# Minibinder variants against the HPt domain-containing protein from Saccharospirillum

Target sequence: MSEQNPEPSDHLDEATLNELEALLEDDFVDLVETFLKDAQVRYDELAQTVKSTVAEDIRRAAHSFKGSSLNVGATRLAALCRELEDHAREGRIVYAKELLENIHHEMTVVDTLFRQRYL

Starting binder sequence: SELAKEKFQEVIDEYIELIPSDIDGGKELTPPEYQAKVKEQQAELRVKLKAAVEEVKAIEADLQ

Folding the sequences together gives this model.
Amino acid sequence: MSEQNPEPSDHLDEATLNELEALLEDDFVDLVETFLKDAQVRYDELAQTVKSTVAEDIRRAAHSFKGSSLNVGATRLAALCRELEDHAREGRIVYAKELLENIHHEMTVVDTLFRQRYL
Amino acid sequence: SELAKEKFQEVIDEYIELIPSDIDGGKELTPPEYQAKVKEQQAELRVKLKAAVEEVKAIEADLQ
Repeated sequence: MSEQNPEPSDHLDEATLNELEALLEDDFVDLVETFLKDAQVRYDELAQTVKSTVAEDIRRAAHSFKGSSLNVGATRLAALCRELEDHAREGRIVYAKELLENIHHEMTVVDTLFRQRYL
Repeated sequence: SELAKEKFQEVIDEYIELIPSDIDGGKELTPPEYQAKVKEQQAELRVKLKAAVEEVKAIEADLQ
């Protein structure tokens, strides 16, 4: 009945996160909080580009979100962003709304995992 | 110290916002090639991040 706990290894690069946590120690929380705020901003920007249906704007926003996701080891979120980026690069925007929904869902999974584990 | 925290936040922002190009030498990188480039650049960024963490710690120690 309740929502399943997200399985961390399916969503996150644990090696990346463990390295960052060891590097930053007490300051790692600041990185996590910054990423979650940044992710919401990037999602909002991406959603605006999808609404505009301008393929190059979608591509750039998806590329940017993909990059920031990889930097914190959010590899599944990054893969979804790559898929949207690839479609947009080829001018195929018919799937953009569906991919945006998938990206939003994955962003909430990452948010839950990060808050549960680090915050 | 607000100044030290602000400088640290700028480095964190730089880390999160550094997004490697998926084009190298005029060619689009395959997903495995891009992942390898990302890992390489992440290692470089982590060296910079570690240096910034130590710099902030040194500033805070000097202020006490």

All structures and binding effects here are model predictions, and experiments might show something different.

## The binder's helices and connecting loop

The K50R form of the binder is predicted to grip the target about as tightly as the starting design. Lys50, in the binder's second helix, lies against target Leu23. The arginine candidate cannot be placed reliably, so contacts do not explain the result. The starting design remains the parent sequence, the best so far and the basis for the next candidate.

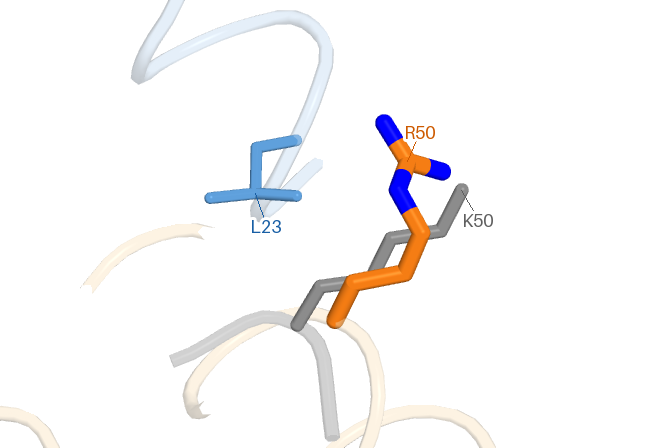
K50R beside target Leu23, with the old side chain in gray, the new one in orange and the target in blue. In every panel, a dashed line is a polar contact in that particular model; the text goes by what most predictions agree on, which may be fewer bonds.

If the binder is given F8E and R46Y, it is expected to bind about as strongly. In the first helix, Phe8 rests on target Leu24 and Asp27, whereas Glu8 brings a like charge close to that aspartate. Binder Tyr46 keeps the arginine's contact with target Leu23 but loses Leu20 and the salt bridge to Glu19. These changes look unfavorable, so they do not account for the even outcome. Neither substitution is kept.

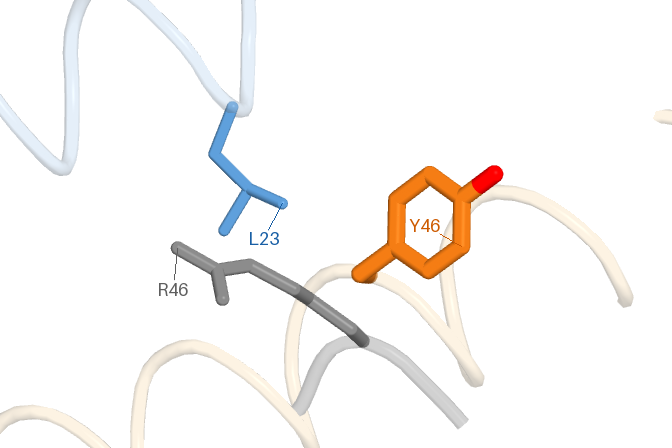
R46Y near target Leu23, with the old binder laid onto the new pose.

With D22W and Y34D, the candidate's modelled grip is looser than before. In the parent sequence, loop residue Asp22 touches target His63 and forms a salt bridge with Arg89, while binder Tyr34 leans on target Lys66. The candidate has no dependable pose. Losing the charge pair or the aromatic packing could explain the decline, and both substitutions are dropped.

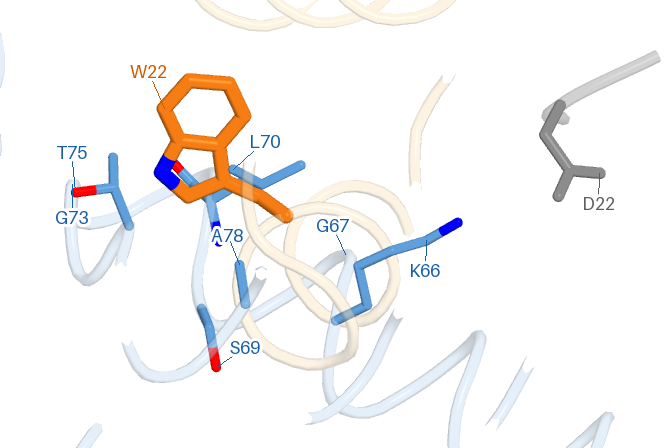
D22W overlaid on the parent's pose, with target residues including Lys66, Gly67 and Leu70.

Following I19A and Q42T, predicted binding is greatly enhanced. In the binder's loop, Ile19 sits against target His63, Ser64 and Gly67, whereas Ala19 makes a backbone hydrogen bond to His63. Binder Thr42 loses the glutamine's hydrogen bond to the backbone of target Leu70 and only grazes Asn71. A smaller residue at position 19 may let the loop's backbone settle against the target, although neither substitution is tested alone. This candidate becomes the parent sequence.

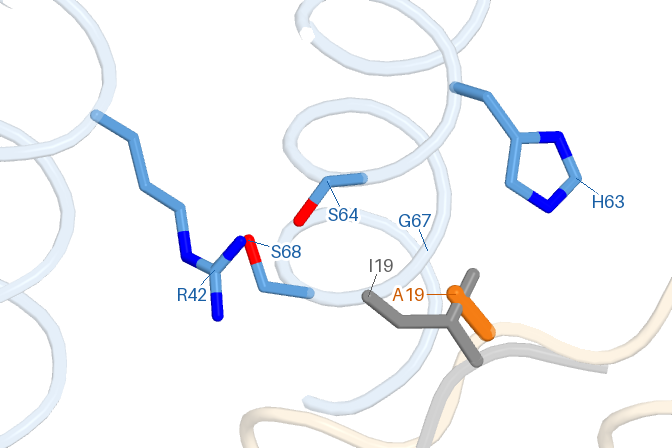
I19A with target residues including His63, Ser64 and Gly67.

I16A is predicted to make the binder neither tighter nor looser than the parent sequence. Binder Ile16 contacts target Thr34, Phe35 and Asp38, with a backbone hydrogen bond to Asn71. With alanine the pose shifts, and the residue meets target Ser64 and Ser68 instead. The binder's N-terminal end gains contact with target Asp30 while its Gln9 and Ile12 lose contacts, perhaps an even trade. The parent sequence stands.

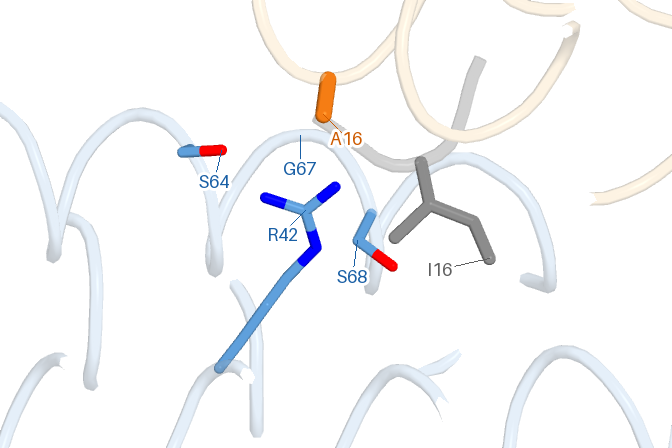
I16A near target Arg42, Ser64, Gly67 and Ser68, with the old binder laid onto the new pose.

The form carrying A4L, E17P, T42Q and L45F is modelled to grip more tightly. Binder positions 4 and 45 previously have no stable partner. Now Leu4 reaches target Asp27 and Asp30, and Phe45 lies against target Asn71. Binder Gln42 recovers its hydrogen bond to the backbone of target Leu70, while position 17 goes from skimming target Arg42 and Asn71 to skimming His63.

The pose shifts too, bringing binder Ser1 and Lys5 onto target Asp30. The larger side chains plausibly cover more surface, but the gain belongs to the set, and all four substitutions carry forward.

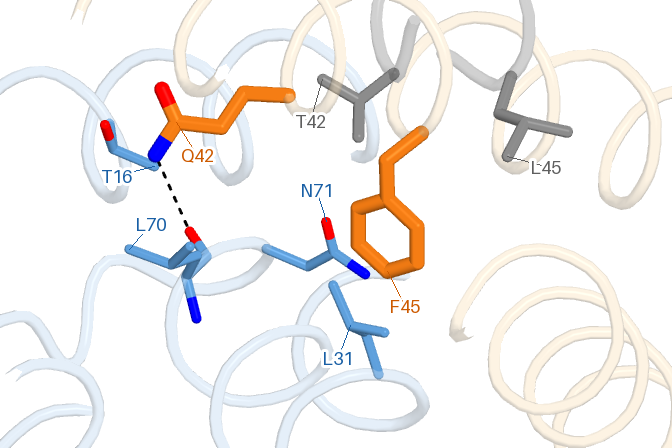
T42Q and L45F with target Thr16, Leu31, Leu70 and Asn71.

If this binder receives D22S and V53L, it is expected to bind more strongly. In the current pose, binder Asp22 forms a salt bridge with target Arg82 but also sits near the negative Asp86. Neutral Ser22 hydrogen bonds to both, which may preserve a polar link while removing repulsion. In the second helix, Val53 hardly reaches target Leu24 and Asp27, and the longer Leu53 settles against them. Either change could be responsible, and both enter the parent sequence.

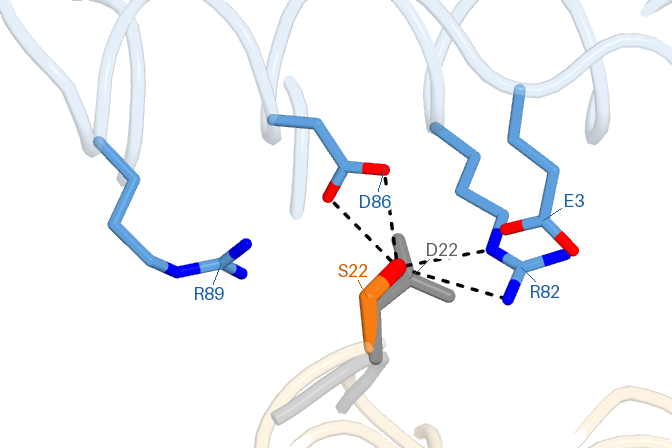
D22S with target residues including Arg82, Asp86 and Arg89.

## Along the first helix

With I16A made in this parent sequence, the predicted grip is tighter than before. Binder Ile16 now faces target Arg42, Ser64 and Ser68, and Ala16 keeps the two serine contacts. A methyl group may fit this close approach better than a branched side chain. The same substitution was neutral earlier, when it came with a change of pose and lost contacts, so its value appears to depend on how the helix already sits. Ala16 is retained.

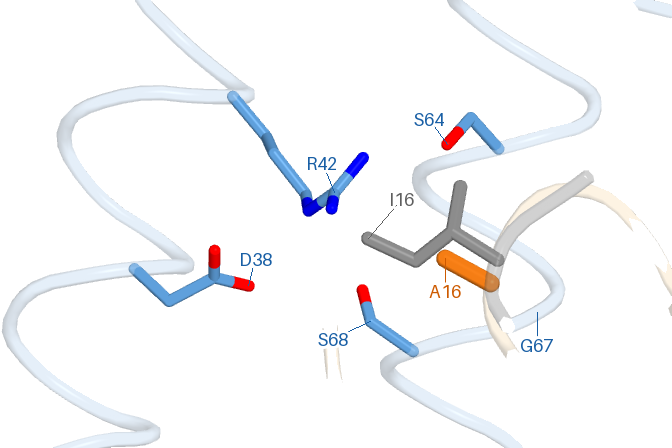
I16A with target Asp38, Arg42, Ser64, Gly67 and Ser68.

Following K5L, computed binding is essentially unaltered. Binder Lys5 touches target Asp30 and forms a salt bridge with Glu33. Leucine keeps only the Asp30 contact, and binder Ser1 loses its backbone hydrogen bond to that residue. The salt bridge seems to contribute little, as is common where water competes for the charges. Lys5 stays.

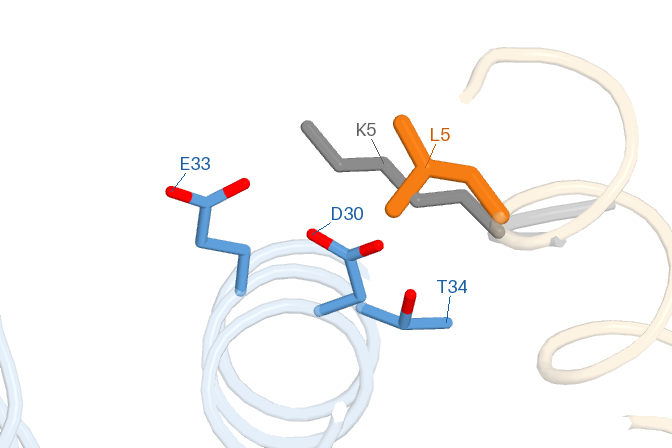
K5L beside target Asp30, Glu33 and Thr34.

I12T is expected to leave the binder neither tighter nor looser than the parent sequence. Binder Ile12 rests on target Thr34, while the smaller, polar threonine only brushes Asp38, Arg42 and Ser68. Binder Gln9 gains packing against target Asp38. Either that compensates or the isoleucine contact is worth little, and the substitution is not adopted.

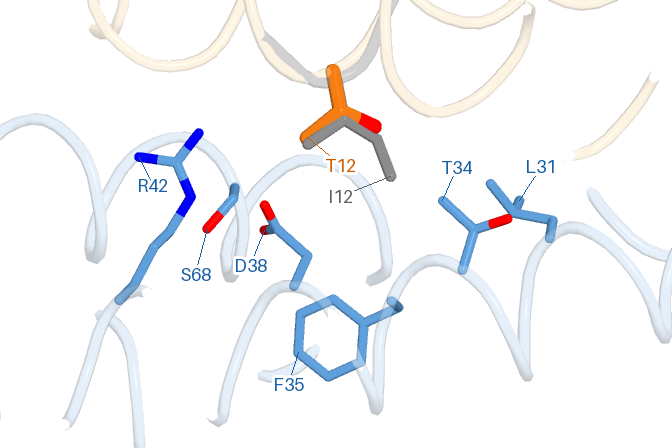
I12T with target residues including Thr34, Asp38, Arg42 and Ser68.

## Across both helices and the loop

The form with I12E, S22Y, Q42W and F45Q is predicted to grip far less tightly. In the parent sequence, Ile12 meets target Thr34, Ser22 bonds to target Arg82 and Asp86, Gln42 bonds to the backbone of target Leu70, and Phe45 covers target Asn71. No trustworthy pose emerges for the candidate. Making two hydrophobic contacts polar while putting bulky rings at two hydrogen-bonding sites may disturb too much at once. None of these substitutions is kept.

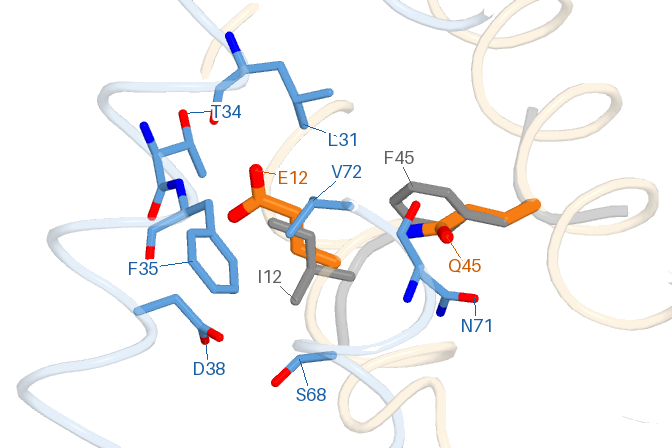
I12E and F45Q overlaid on the parent's pose, with target residues including Thr34, Asp38 and Asn71.

If the binder takes A19L and L53R, it is expected to bind less strongly. Binder Leu19 keeps the backbone hydrogen bond to target His63 and adds contact with Leu70. Binder Arg53 still lies against target Leu24 and Asp27, adding salt bridges to Glu25 and Asp27 and a hydrogen bond to the Leu24 backbone. These extra contacts do not explain the decline. Renewed bulk at position 19 or the cost of desolvating arginine might, and the parent sequence is unchanged.

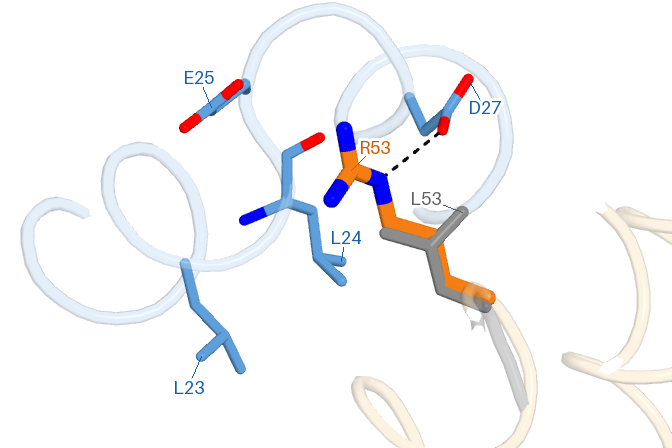
L53R with target Leu23, Leu24, Glu25 and Asp27.

The R46Y candidate's modelled grip is no tighter or looser than before. Binder Arg46 lies along target Glu19, Leu20 and Leu23, without a salt bridge in this pose. Tyrosine keeps the first two contacts and hydrogen bonds to Glu19, but leaves Leu23. Both side chains offer a nonpolar stretch with a polar tip, which may make them interchangeable here. Arg46 remains.

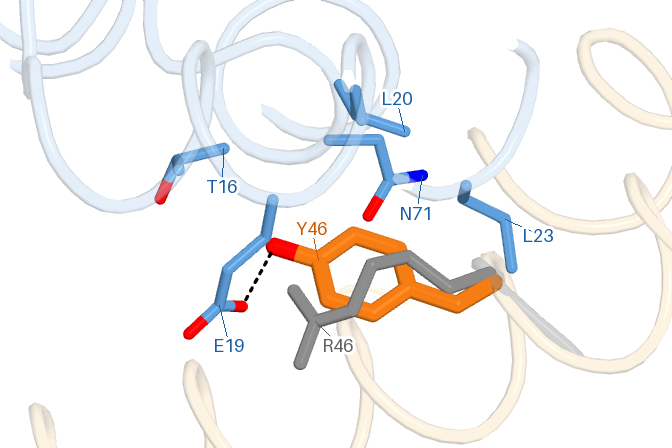
R46Y with target residues including Glu19, Leu20 and Leu23.

Following F8Y, A16G, F45L and L53H, predicted binding is sharply reduced. Binder Tyr8 keeps the phenylalanine's contacts with target Leu24, Asp30 and Leu31 and adds Thr34. Binder Leu45 still meets target Asn71, and binder His53 retains the leucine's partners while hydrogen bonding to target Asp27. The visible losses are at binder Gly16, which scarcely reaches target Ser64 and Ser68, and binder Leu49, which leaves target Leu24.

Glycine may remove useful packing and weaken the helix, and polar groups may be unwelcome beside the target's leucines. These effects cannot be separated, and the candidate is set aside.

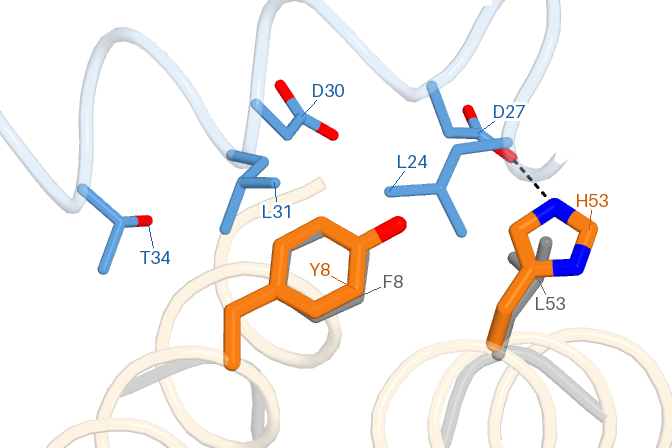
F8Y and L53H with target Leu24, Asp27, Asp30, Leu31 and Thr34.

Q9N with Y34G is predicted to make a looser binder than the parent sequence. Binder Asn9 still touches target Thr34 but lacks the longer glutamine's hydrogen bond to Asp38. Binder Gly34 gives up the tyrosine's packing against target Arg82, and the loop loses its hold on target Arg82 and Arg89. The ring may help support that region, although the shorter amide could also be responsible. Neither substitution carries forward.

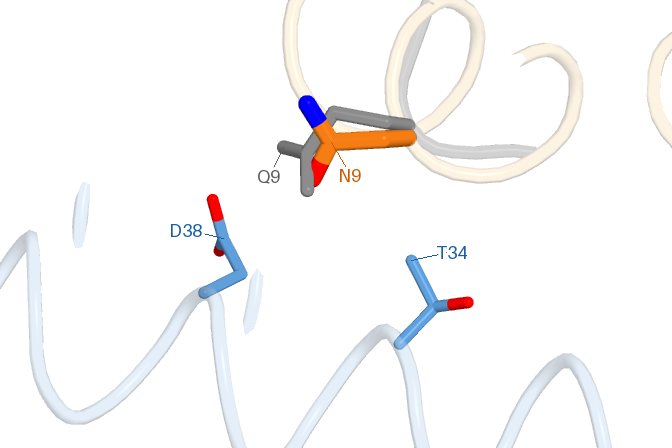
Q9N beside target Thr34 and Asp38.

## The target surface from Leu23 to Asp38

The F45Y and L53E form is modelled to grip about as tightly as the parent sequence. Binder Tyr45 lies on target Asn71 as phenylalanine does. Binder Glu53 preserves contact with target Leu24 and Asp27 despite sharing the aspartate's charge, and binder Lys50 gains a hydrogen bond to the backbone of target Leu23. Glutamate's methylene groups may supply enough of the leucine's packing. The parent sequence is retained.

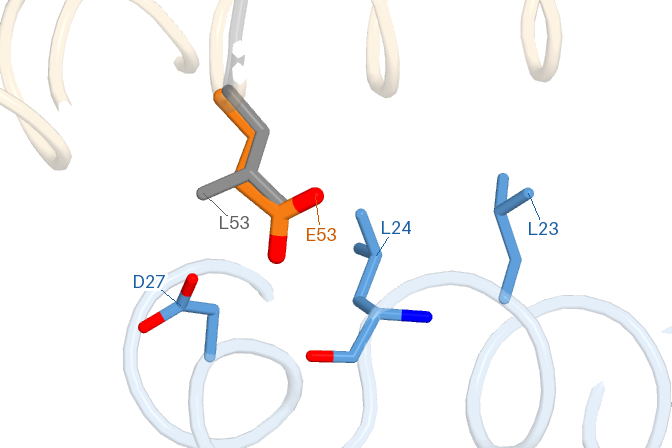
L53E with target Leu23, Leu24 and Asp27.

If the binder carries F8L, Y15N, L49V and K50M, it is expected to bind about as strongly. Binder Leu8 keeps target Asp30 and Leu31 but loses Leu24, while binder Val49 keeps target Leu24 and loses Leu31. Binder Met50 rests on target Leu23 as lysine does, and binder Asn15 turns a glancing contact with target Asn71 into a hydrogen bond. Binder Phe45 also gains target Leu20 and Leu31, suggesting that packing can redistribute among hydrophobic side chains. The substitutions are not taken up.

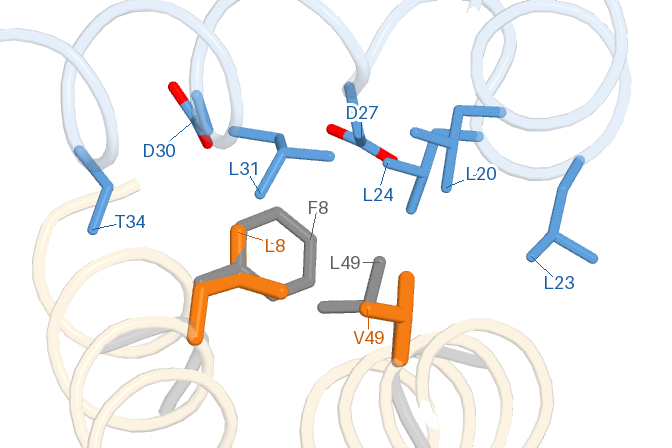
F8L and L49V with target residues including Leu20, Leu24, Asp30 and Leu31.

With Q9H and I12R, the candidate's predicted grip is looser than before. Binder His9 loses the glutamine's contact with target Thr34 and its hydrogen bond to Asp38. Binder Arg12 exchanges packing on target Thr34 for a hydrogen bond, reaches Phe35 and forms a salt bridge with Asp38. Meanwhile binder Leu4 and Lys5 lose packing against target Asp30 and Glu33, respectively. The new charge pair may not repay those losses, and both substitutions are dropped.

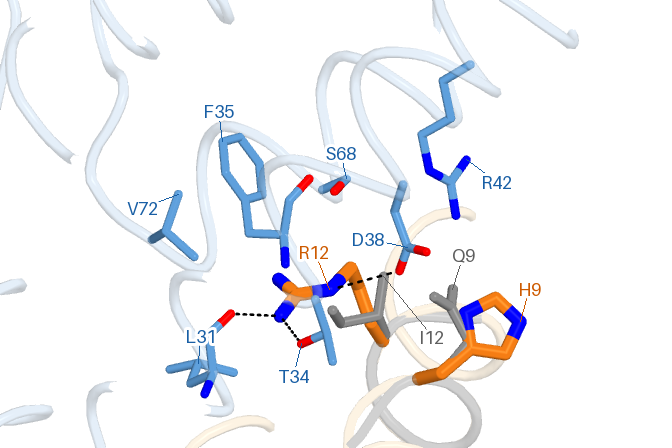
I12R and Q9H with target residues including Thr34, Phe35 and Asp38.

## The whole interface

The best design overall carries A4L, I16A, E17P, I19A, D22S, L45F and V53L. It is predicted to bind far better than the starting design, and its interface is modelled with confidence.

Final binder sequence: SELLKEKFQEVIDEYAPLAPSSIDGGKELTPPEYQAKVKEQQAEFRVKLKAALEEVKAIEADLQ

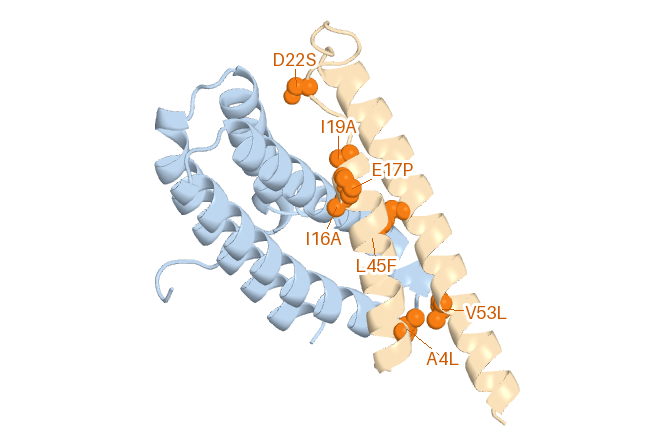
The final complex, with the target in pale blue, the binder in pale orange and side chains that differ from the start as orange spheres.

The predictions favor a binder that covers the target's Leu24 and Leu31 region with hydrophobic side chains at positions 8, 49 and 53, flanked by Leu4. They also favor an aromatic residue at 45 against target Asn71, with Gln42 reaching the backbone of target Leu70. Alanine is preferred at 16 and 19, where the binder approaches target His63 to Ser68, and the neighboring Pro17 and Pro20 add backbone hydrogen bonds. The favored polar links are Gln9 to target Asp38 and a small, neutral Ser22 to target Arg82 and Asp86, with binder Tyr34 alongside. Of the retained substitutions, only I16A shows its predicted benefit alone.

Binder positions 5, 46 and 50 accept other long side chains, position 12 tolerates threonine, and position 53 tolerates glutamate in the company of Tyr45. The predictions disfavor candidates with a charge at 12, glycine at 16, bulk at 19, a large ring at 22 or no ring at 34, though each warning comes from combined substitutions. Added salt bridges are no guarantee of better predicted binding to this target.